Target, the probable neutral protease 2 homolog ARB_00849 from Arthroderma benhamiae: TNIDTSSCTQGQLDALEGALYNSAALAQAAAEAAPSNLNTVAEFFKSTSSSTVNTIVSRLQSVASESSYVDYGSTTYYCTDSMNGCSPGVLAYTLPDQNLIFNCPIYYSDLPALAQSCYEQDQATTTLHEMTHNSAVVSPFCDDLGYGYEDATSLSAAQAIQNADSYALFANGKLILHLHEKSGF

Starting binder, a 121-residue nanobody: EVQLVESGGGVVQPGGSLRLSCAASGFTLSDHVMYWYRQAAGIERELIASINPNDETSYVKSVKGRFTISRDNSENTMYLQMNSLRAEDTGLYYCATLTSKGFDSYLRLHWGQGTLVTVSS

The two are predicted to dock like this:
Amino acid sequence: TNIDTSSCTQGQLDALEGALYNSAALAQAAAEAAPSNLNTVAEFFKSTSSSTVNTIVSRLQSVASESSYVDYGSTTYYCTDSMNGCSPGVLAYTLPDQNLIFNCPIYYSDLPALAQSCYEQDQATTTLHEMTHNSAVVSPFCDDLGYGYEDATSLSAAQAIQNADSYALFANGKLILHLHEKSGF
Amino acid sequence: EVQLVESGGGVVQPGGSLRLSCAASGFTLSDHVMYWYRQAAGIERELIASINPNDETSYVKSVKGRFTISRDNSENTMYLQMNSLRAEDTGLYYCATLTSKGFDSYLRLHWGQGTLVTVSS
């Protein structure tokens, strides 16, 4: 990811670099977990076929690769809303055809770096979600067909595979809780 | 159907002025962020000016003080007043807006067809 640092305060830059690191870690962990957690794959994506699993893994690996390094890949990420695209309640937005991502003020003021509870929003999973909208990262790039656990897990298999929040929730939400249960908590 | 139609391009001498128009149909222009872009030959389109629903404007450094974006809500039309034109201002000028389908977190640029500005010297 290429960060346009000219618009960033140091605090915003630190938060965005932390979010990219955490997004890469979550996406990579989810990609590694998917083949051995088929109940969770079925819950979020409504299919456990090898084609579905391979698609999920490939897309999460692409997000992890794009997010792992600065001055790398096809995404340009702005700390602030230089295109005036923010509206009330919007955390971040993406221009898929240009591979641009912009954070809105509430991304910094309202979100923790990492949520402590499943399905709560954080900076890392918001950034992961936005990465799935970039045409150079995910092809075809994802739509927004459902937000949050209930809507995302109500989608059909064809819809879920193309839903940005399904990948974010899979990486951070139920999968994280499921892994904690297996570790004895 | 969302449509944007630019007009007012032409040939002008350095130091001259032009006023570009962007007529919008299929939406209320004043409810959207509106943009002017320019594209010189062999170069990617460059954002040069924007205006939001609150009439807050933004300009790139190379045009600030020379170009003024404005709109006329009764005509559903946006303008770009270009003064003190230079040879490097030559290019295709596009108006654009961001469109969203309500609940999407991604935005797509919708473009006009462009109007040609040539600053000859």
């Amino acid at each position: 990811t290429n960060i346009d640092t000219s618009s960033c305060t140091q605090g915003q830059l630190d938060a965005l670099e932390g979010a990219l690191y955490n997004s890469a870690a979550l996406a990579q962990a989810a990609a590694e977990a998917a083949p051995s957690n088929l109940n969770t794959v079925a819950e979020f994506f409504k299919s456990t076929s090898s084609s579905t699993v391979n698609t999920i893994v490939s897309r999460l690996q692409s997000v992890a690769s794009e997010s792992s390094y600065v001055d790398y890949g096809s995404t340009t990420y702005y700390c602030t809303d230089s295109m005036n695209g923010c509206s009330p309640g919007v955390l971040a937005y993406t221009l898929p055809d240009q591979n641009l991502i912009f954070n809105c003020p509430i991304y910094y003021s309202d979100l923790p770096a990492l949520a402590q509870s499943c399905y709560e929003q954080d900076q890392a999973t918001t950034t992961l979600h936005e990465m799935t909208h970039n045409s150079a990262v995910v092809s075809p790039f994802c739509d927004d067909l459902g937000y949050g656990y209930e809507d995302a897990t109500s989608l059909s298999a064809a819809q879920a595979i193309q839903n940005a929040d399904s990948y974010a929730l899979f990486a951070n939400g139920k999968l994280i809780l499921h892994l904690h249960e297996k570790s004895g908590f | 159907e969302v449509q944007l139609v630019e007009s007012g391009g032409g040939v002008v001498q350095p130091g001259g002025s032009l006023r570009l128009s962007c007529a919008a149909s299929g939406f209320t222009l004043s409810d959207h962020v509106m943009y002017w872009y320019r594209q010189a030959a062999g170069i990617e389109r460059e954002l040069i000016a924007s205006i939001n629903p609150n009439d807050e404007t933004s300009y790139v450094k190379s045009v600030k003080g020379r170009f003024t974006i404005s709109r006329d809500n009764s005509e559903n039309t946006m303008y770009l007043q270009m003064n003190s034109l230079r040879a490097e201002d030559t290019g295709l000028y596009y108006c654009a807006t961001l469109t969203s389908k309500g609940f999407d977190s991604y935005l797509r640029l919708h473009w006009g067809q462009g109007t040609l500005v040539t600053v000859s010297s």

The site comprised the target strand from Ala92 to Leu95, helical residues including Pro96, Asp97, Glu130 and His133, and loops around Asn84 and Asp143. The nanobody began with CDR3 along the strand and CDR1 and CDR2 against target Met83 and Asn84. Numbering is sequential along each chain and follows no antibody scheme. Nothing was measured: all structures and binding effects were computed.

## Round 1: Val33Pro, Lys101Arg, Tyr106Val

This variant gained substantially in predicted affinity and became the baseline. Binder Lys101 had lacked a steady partner, whereas arginine lay against target Phe141 and formed a salt bridge with Asp143. Binder Val106 gave up tyrosine's contacts with those residues and Thr94 but kept Pro96 and His133. Proline, like valine before it, touched target Asn84. No single mutation could be credited.

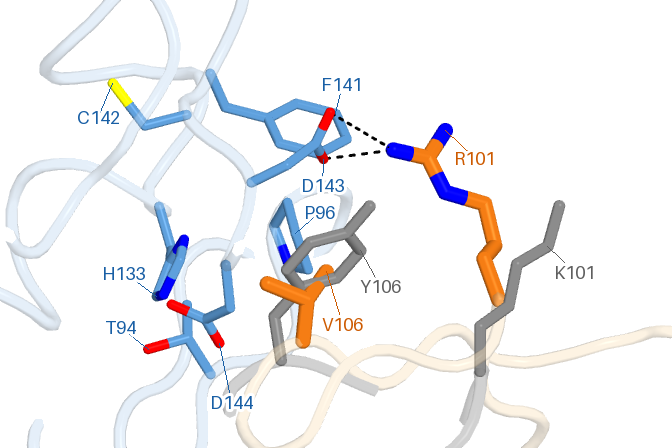
Tyr106Val and Lys101Arg near target Pro96, His133, Phe141 and Asp143, with old side chains gray, new ones orange and target residues blue. Throughout, dashed lines are the polar contacts of just the one model drawn; the text counts only contacts that most of the models share.

## Round 2: Pro33Leu, Arg101Asn, Leu109Ser

Predicted affinity declined steeply from the baseline. The complex could not be modelled reliably, so the new contacts were unknown. Possible costs included removing the charge that paired with target Asp143 and the leucine that rested on target Leu95 and Gln98.

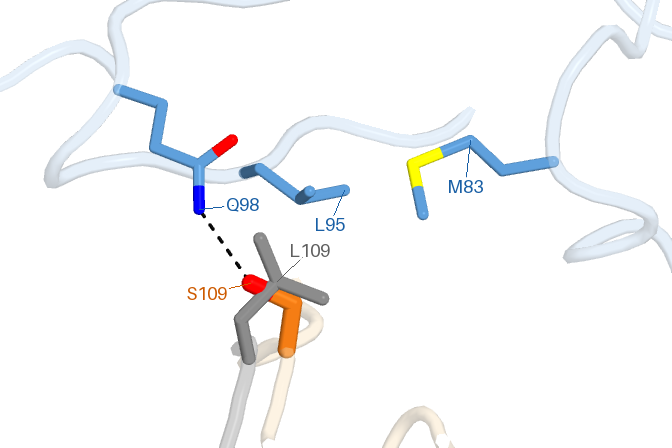
Leu109Ser near target Met83, Leu95 and Gln98.

## Round 3: Asn52Ala

Computed affinity improved over the baseline, and Asn52Ala was carried forward. This CDR2 position touched target Asn84 before and after, while binder Leu98 lost contact with target Met83. A methyl group may have fitted the loop without the cost of burying a polar amide.

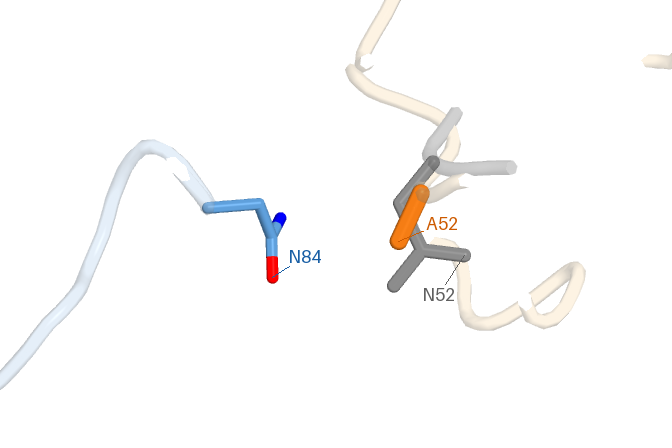
Asn52Ala beside target Asn84.

## Round 4: Ser58Asn, Asp104Pro, Arg108Asp

Binding after these mutations was predicted to be reduced. In CDR3, Arg108Asp replaced a salt bridge to target Asp97 with two neighbouring negative charges, the likeliest cause. Binder position 58 still had no steady partner, and position 104 stayed against target Val90.

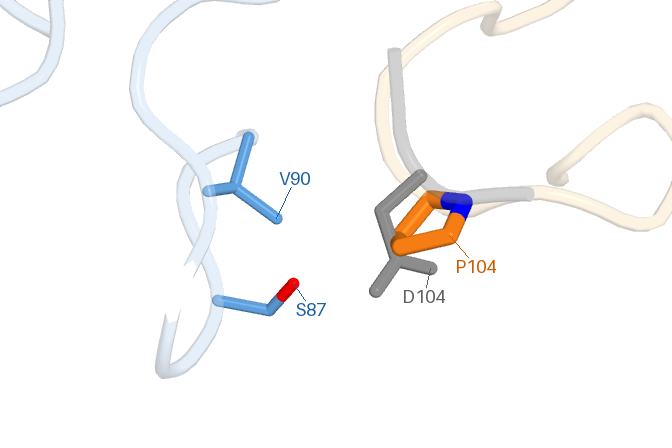
Asp104Pro near target Ser87 and Val90.

## Round 5: Leu98Arg

With Leu98Arg, the nanobody fell far below the baseline in predicted binding. This CDR3 leucine had rested on target Leu95, and the variant yielded no trustworthy bound structure. A long, charged side chain probably suited that hydrophobic spot poorly.

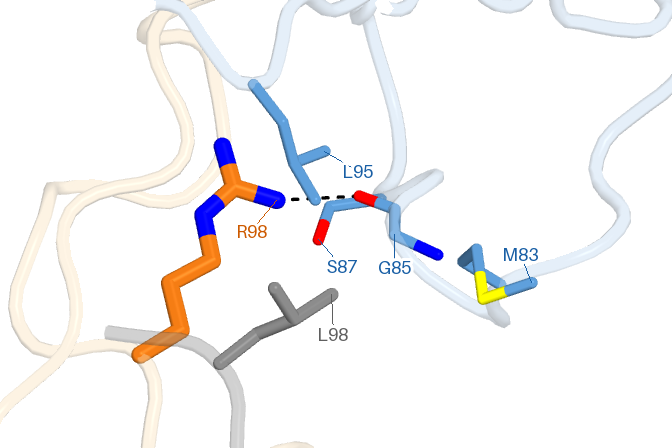
Leu98Arg near target Met83, Gly85, Ser87 and Leu95.

## Round 6: Leu107Thr

For Leu107Thr, modelled affinity declined sharply. The CDR3 backbone kept its hydrogen bond to target Thr94, but packing shifted from target Gly85 and Tyr93 to Tyr93 and Leu95. Shorter and more polar, threonine presumably covered this surface less well, and new contacts elsewhere did not compensate.

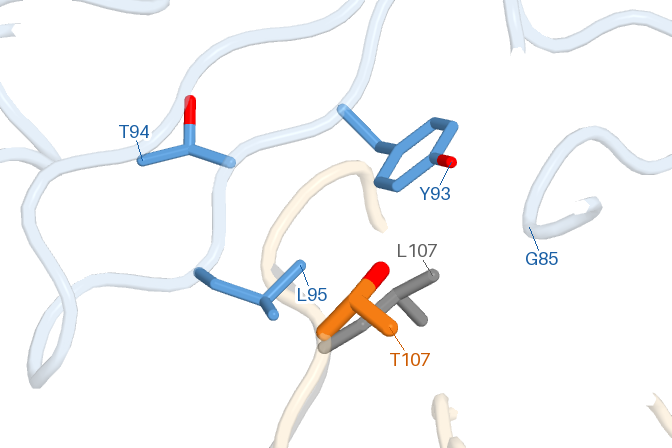
Leu107Thr near target Gly85, Tyr93, Thr94 and Leu95.

## Round 7: Ser105Tyr

The Ser105Tyr variant lost predicted affinity. Serine had paired its backbone with target Thr94 and hydrogen-bonded to Glu130 and His133. Tyrosine instead touched target Val90 and made a backbone bond to Asp144, while binder Arg101 lost its salt bridge. The ring may have been too bulky to leave CDR3 seated on the strand.

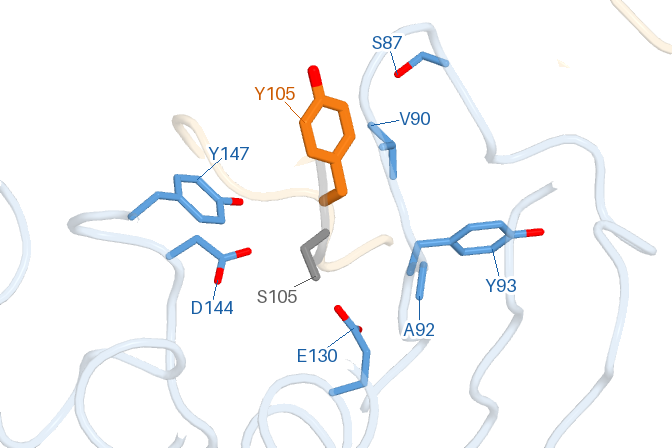
Ser105Tyr near target Val90, Glu130 and Asp144.

## Round 8: His32Asn, Ser100Pro, Asp104Pro

Predicted affinity showed no clear departure from the baseline, which was kept. Binder positions 32 and 100 had no lasting target contact in either form, and proline at 104 preserved the contact with target Val90.

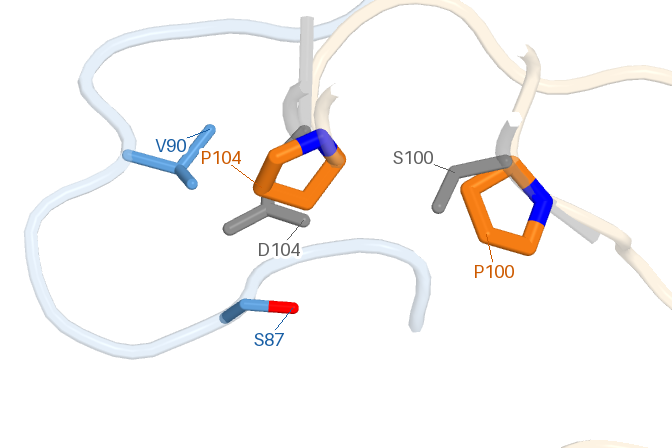
Asp104Pro and Ser100Pro with target Ser87 and Val90.

## Round 9: Leu29Val, Ser58Asn, Asp104Pro

Computed affinity was retained, and the baseline stood. Binder Val29 made no steady contact, Asn58 grazed target Asn84, and proline again met target Val90. Binder Arg101 switched its salt bridge from target Asp143 to Asp97, and binder Pro33 and Ala52 left target Asn84, with little net effect.

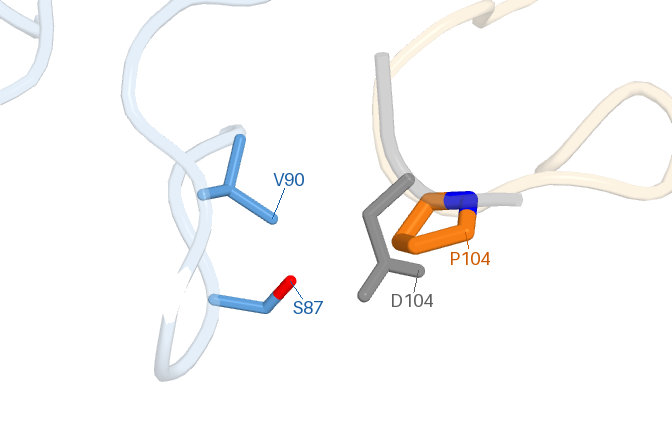
Asp104Pro beside target Ser87 and Val90.

## Round 10: Pro33Thr, Arg101Val, Arg108Lys

Binding was predicted to be greatly reduced. Threonine hydrogen-bonded to target Asn84 and lysine kept the salt bridge to target Asp97, but valine only brushed target Asp143. Losing that charge pair was a plausible cause, though it was not tested alone.

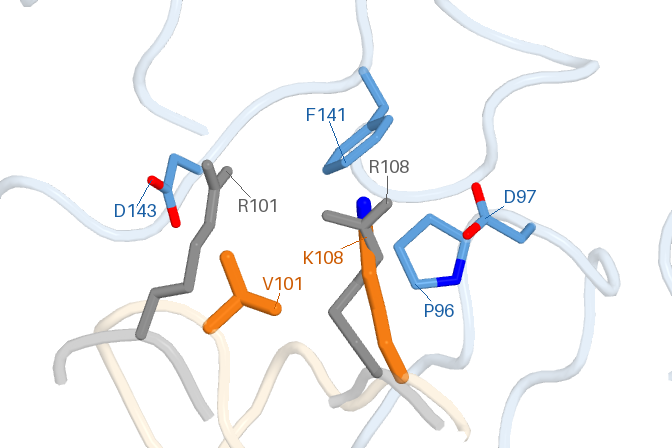
Arg108Lys and Arg101Val near target Asp97, Phe141 and Asp143.

## Round 11: Leu29Val, Phe103Gly, Asp104Pro

With these mutations, the nanobody edged slightly above the baseline in predicted binding, and all three were carried forward. Glycine gave up phenylalanine's packing against target Asp144, Leu145 and Tyr147, proline kept target Val90, and valine stayed off the interface. Binder Ser105 also lost its bond to target Glu130. The contacts did not explain the gain, though a glycine–proline pair might have favored the CDR3 turn.

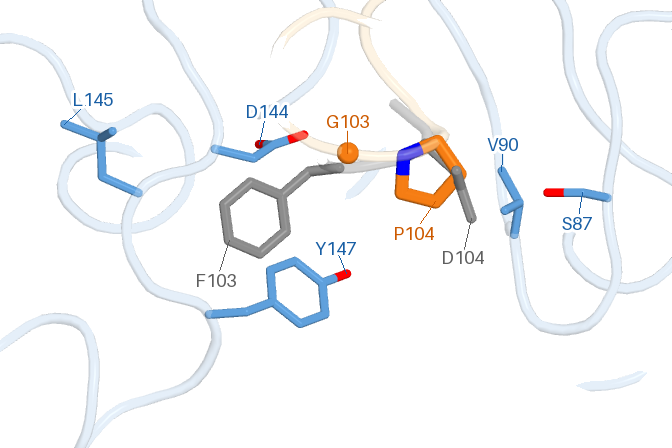
Asp104Pro and Phe103Gly near target Val90, Asp144, Leu145 and Tyr147.

## Round 12: Ala52His, Pro104Phe, Val106Asn

For this variant, modelled affinity dropped steeply. Histidine added target Met83, phenylalanine moved position 104 from target Val90 to Tyr147, and asparagine added hydrogen bonds to target Cys142, Asp143 and Asp144. Binder Arg101 traded target Asp143 for Asp97. Extra bulk and buried polarity may have outweighed the added contacts.

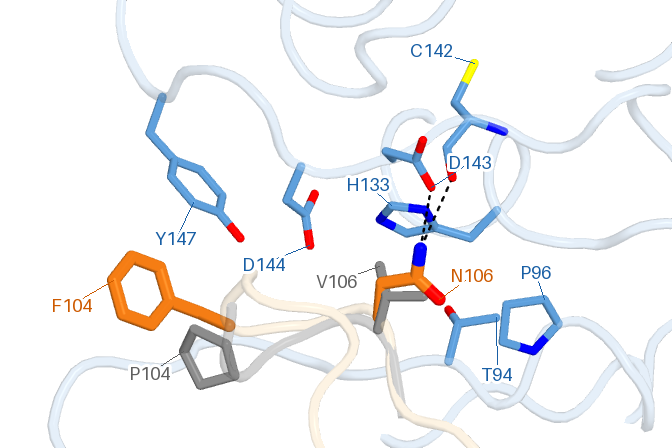
Val106Asn and Pro104Phe near target Cys142, Asp143, Asp144 and Tyr147.

## Round 13: Pro33Val, Ser105Met, Val106Asn

This variant lost much of its predicted affinity. Valine still touched target Asn84. Methionine kept the backbone bond to target Thr94 and pressed against His129, Glu130 and Tyr147, while asparagine bonded to the backbone of target Cys142. Binder Arg101 again moved from target Asp143 to Asp97. Crowding at 105 or polarity at 106 could have been responsible.

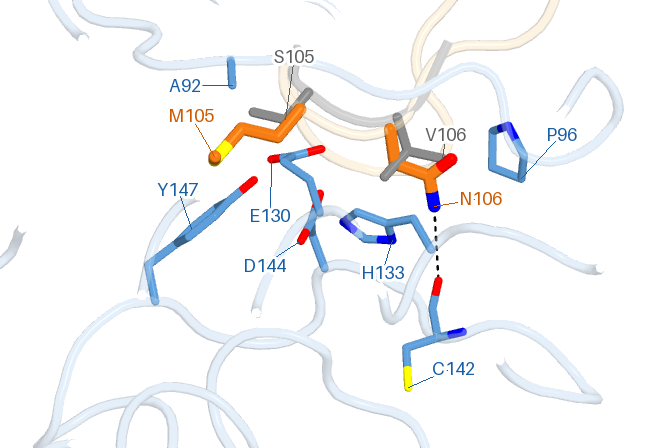
Ser105Met and Val106Asn near target Glu130, His133, Cys142 and Tyr147.

## Round 14: Pro104Trp

Predicted affinity declined from the baseline. Proline had sat against target Val90, whereas tryptophan only skimmed it and several nearby residues. Binder Ser105 gained hydrogen bonds, but these apparently did not repay the loss of a compact fit.

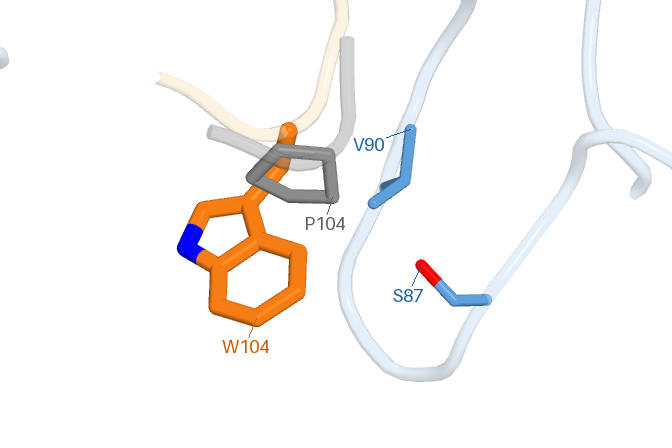
Pro104Trp near target Ser87 and Val90.

## Round 15: Ser58Asp, Val106Leu, Arg108Asp

Computed affinity diminished slightly against the baseline. Leucine preserved the packing on target Pro96 and His133, and binder position 58 remained unengaged. Binder Asp108 again faced target Asp97, suggesting repulsion. Binder Arg101 also lost its salt bridge, and binder Leu109 left target Leu95.

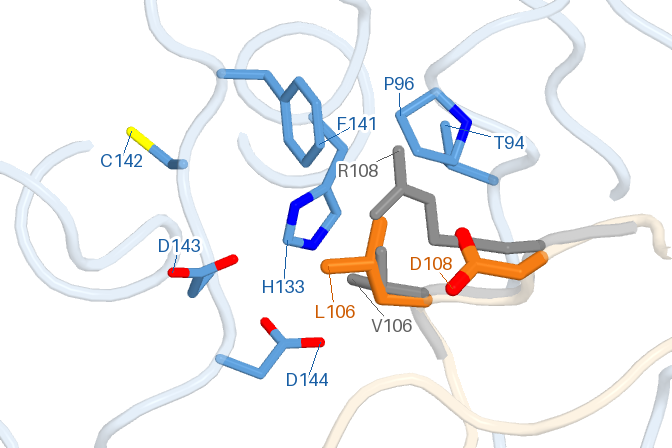
Val106Leu and Arg108Asp with target Pro96, His133, Phe141 and Asp143.

## Round 16: Asn54Asp, Ser100Pro, Ser105Asp

Binding was predicted to be essentially unchanged, and the baseline was kept. Binder positions 54 and 100 stayed unengaged. Binder Asp105 held the backbone bond to target Thr94 and added hydrogen bonds to His129, His133 and Tyr147, perhaps offset by repulsion from target Glu130 and Asp144.

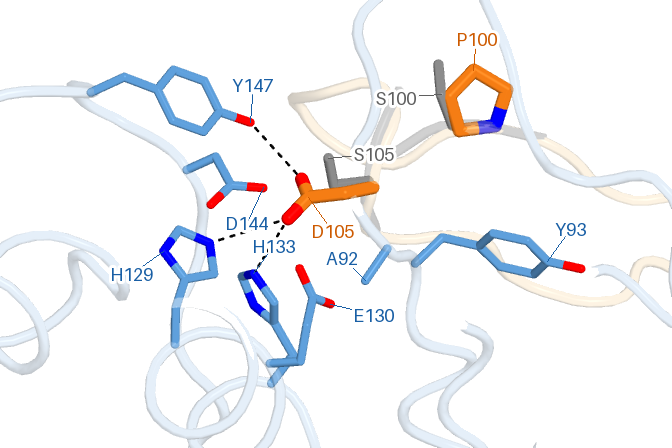
Ser105Asp and Ser100Pro with target His129, Glu130, His133 and Asp144.

## Round 17: Ser100Arg, Arg101Lys, Val106Glu

With these mutations, the nanobody fell below the baseline in expected affinity. The new arginine bonded to target Gly85 and Ser87, but lysine did not hold target Phe141 or Asp143. Glutamate left target Pro96 and sat near acidic Asp143 and Asp144, and binder Arg108 lost its salt bridge. Poorer charge matching probably contributed.

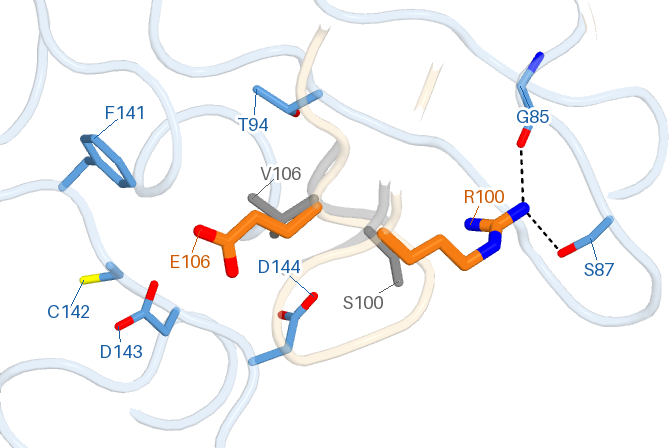
Val106Glu and Ser100Arg near target Gly85, Ser87, Asp143 and Asp144.

## Round 18: Val29Phe, Ser100Pro, Ser105Asp

For this variant, modelled affinity held steady, leaving the baseline in place. Binder positions 29 and 100 made no steady contacts, and aspartate again combined hydrogen bonds with proximity to target Glu130 and Asp144. Binder Arg101 lost its salt bridge while binder Arg108 gained target Phe141, suggesting that the bridge's loss could be offset.

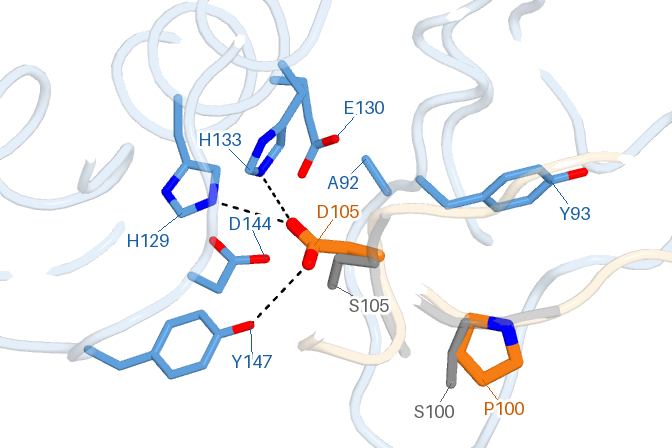
Ser105Asp and Ser100Pro with target Tyr93, Glu130, His133 and Tyr147.

## Final design

The best design came from round 11 and was predicted to bind far better than the start, with moderate confidence in its interface. It carried Leu29Val, Val33Pro, Asn52Ala, Lys101Arg, Phe103Gly, Asp104Pro and Tyr106Val.

Final sequence: EVQLVESGGGVVQPGGSLRLSCAASGFTVSDHPMYWYRQAAGIERELIASIAPNDETSYVKSVKGRFTISRDNSENTMYLQMNSLRAEDTGLYYCATLTSRGGPSVLRLHWGQGTLVTVSS

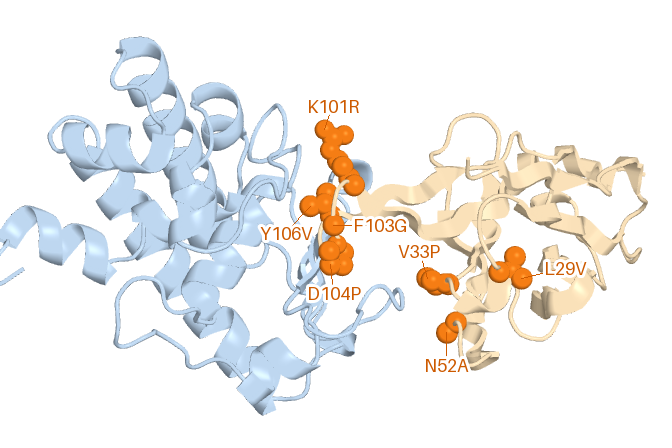
The final complex, with the target pale blue, the binder pale orange and side chains that differ from the start as orange spheres.

## What the predictions favored

The predictions favored a CDR3 whose backbone paired with target Thr94 through binder positions 105 and 107. Single mutations most strongly supported two hydrophobic anchors: binder Leu98 on target Leu95, and binder Leu107 on target Gly85 and Tyr93. Compact side chains suited binder position 52 (alanine, by target Asn84), 104 (proline or aspartate, by target Val90) and 105 (serine or aspartate).

Evidence from combined mutations was less direct. It favored a modest aliphatic residue at binder position 106, against target Pro96 and His133, and arginines at 101 and 108, facing target Asp143 and Asp97 respectively.

The predictions argued against arginine at binder position 98, threonine at 107 and bulky residues at 104 or 105, and more tentatively against asparagine or glutamate at 106 and an acid at 108.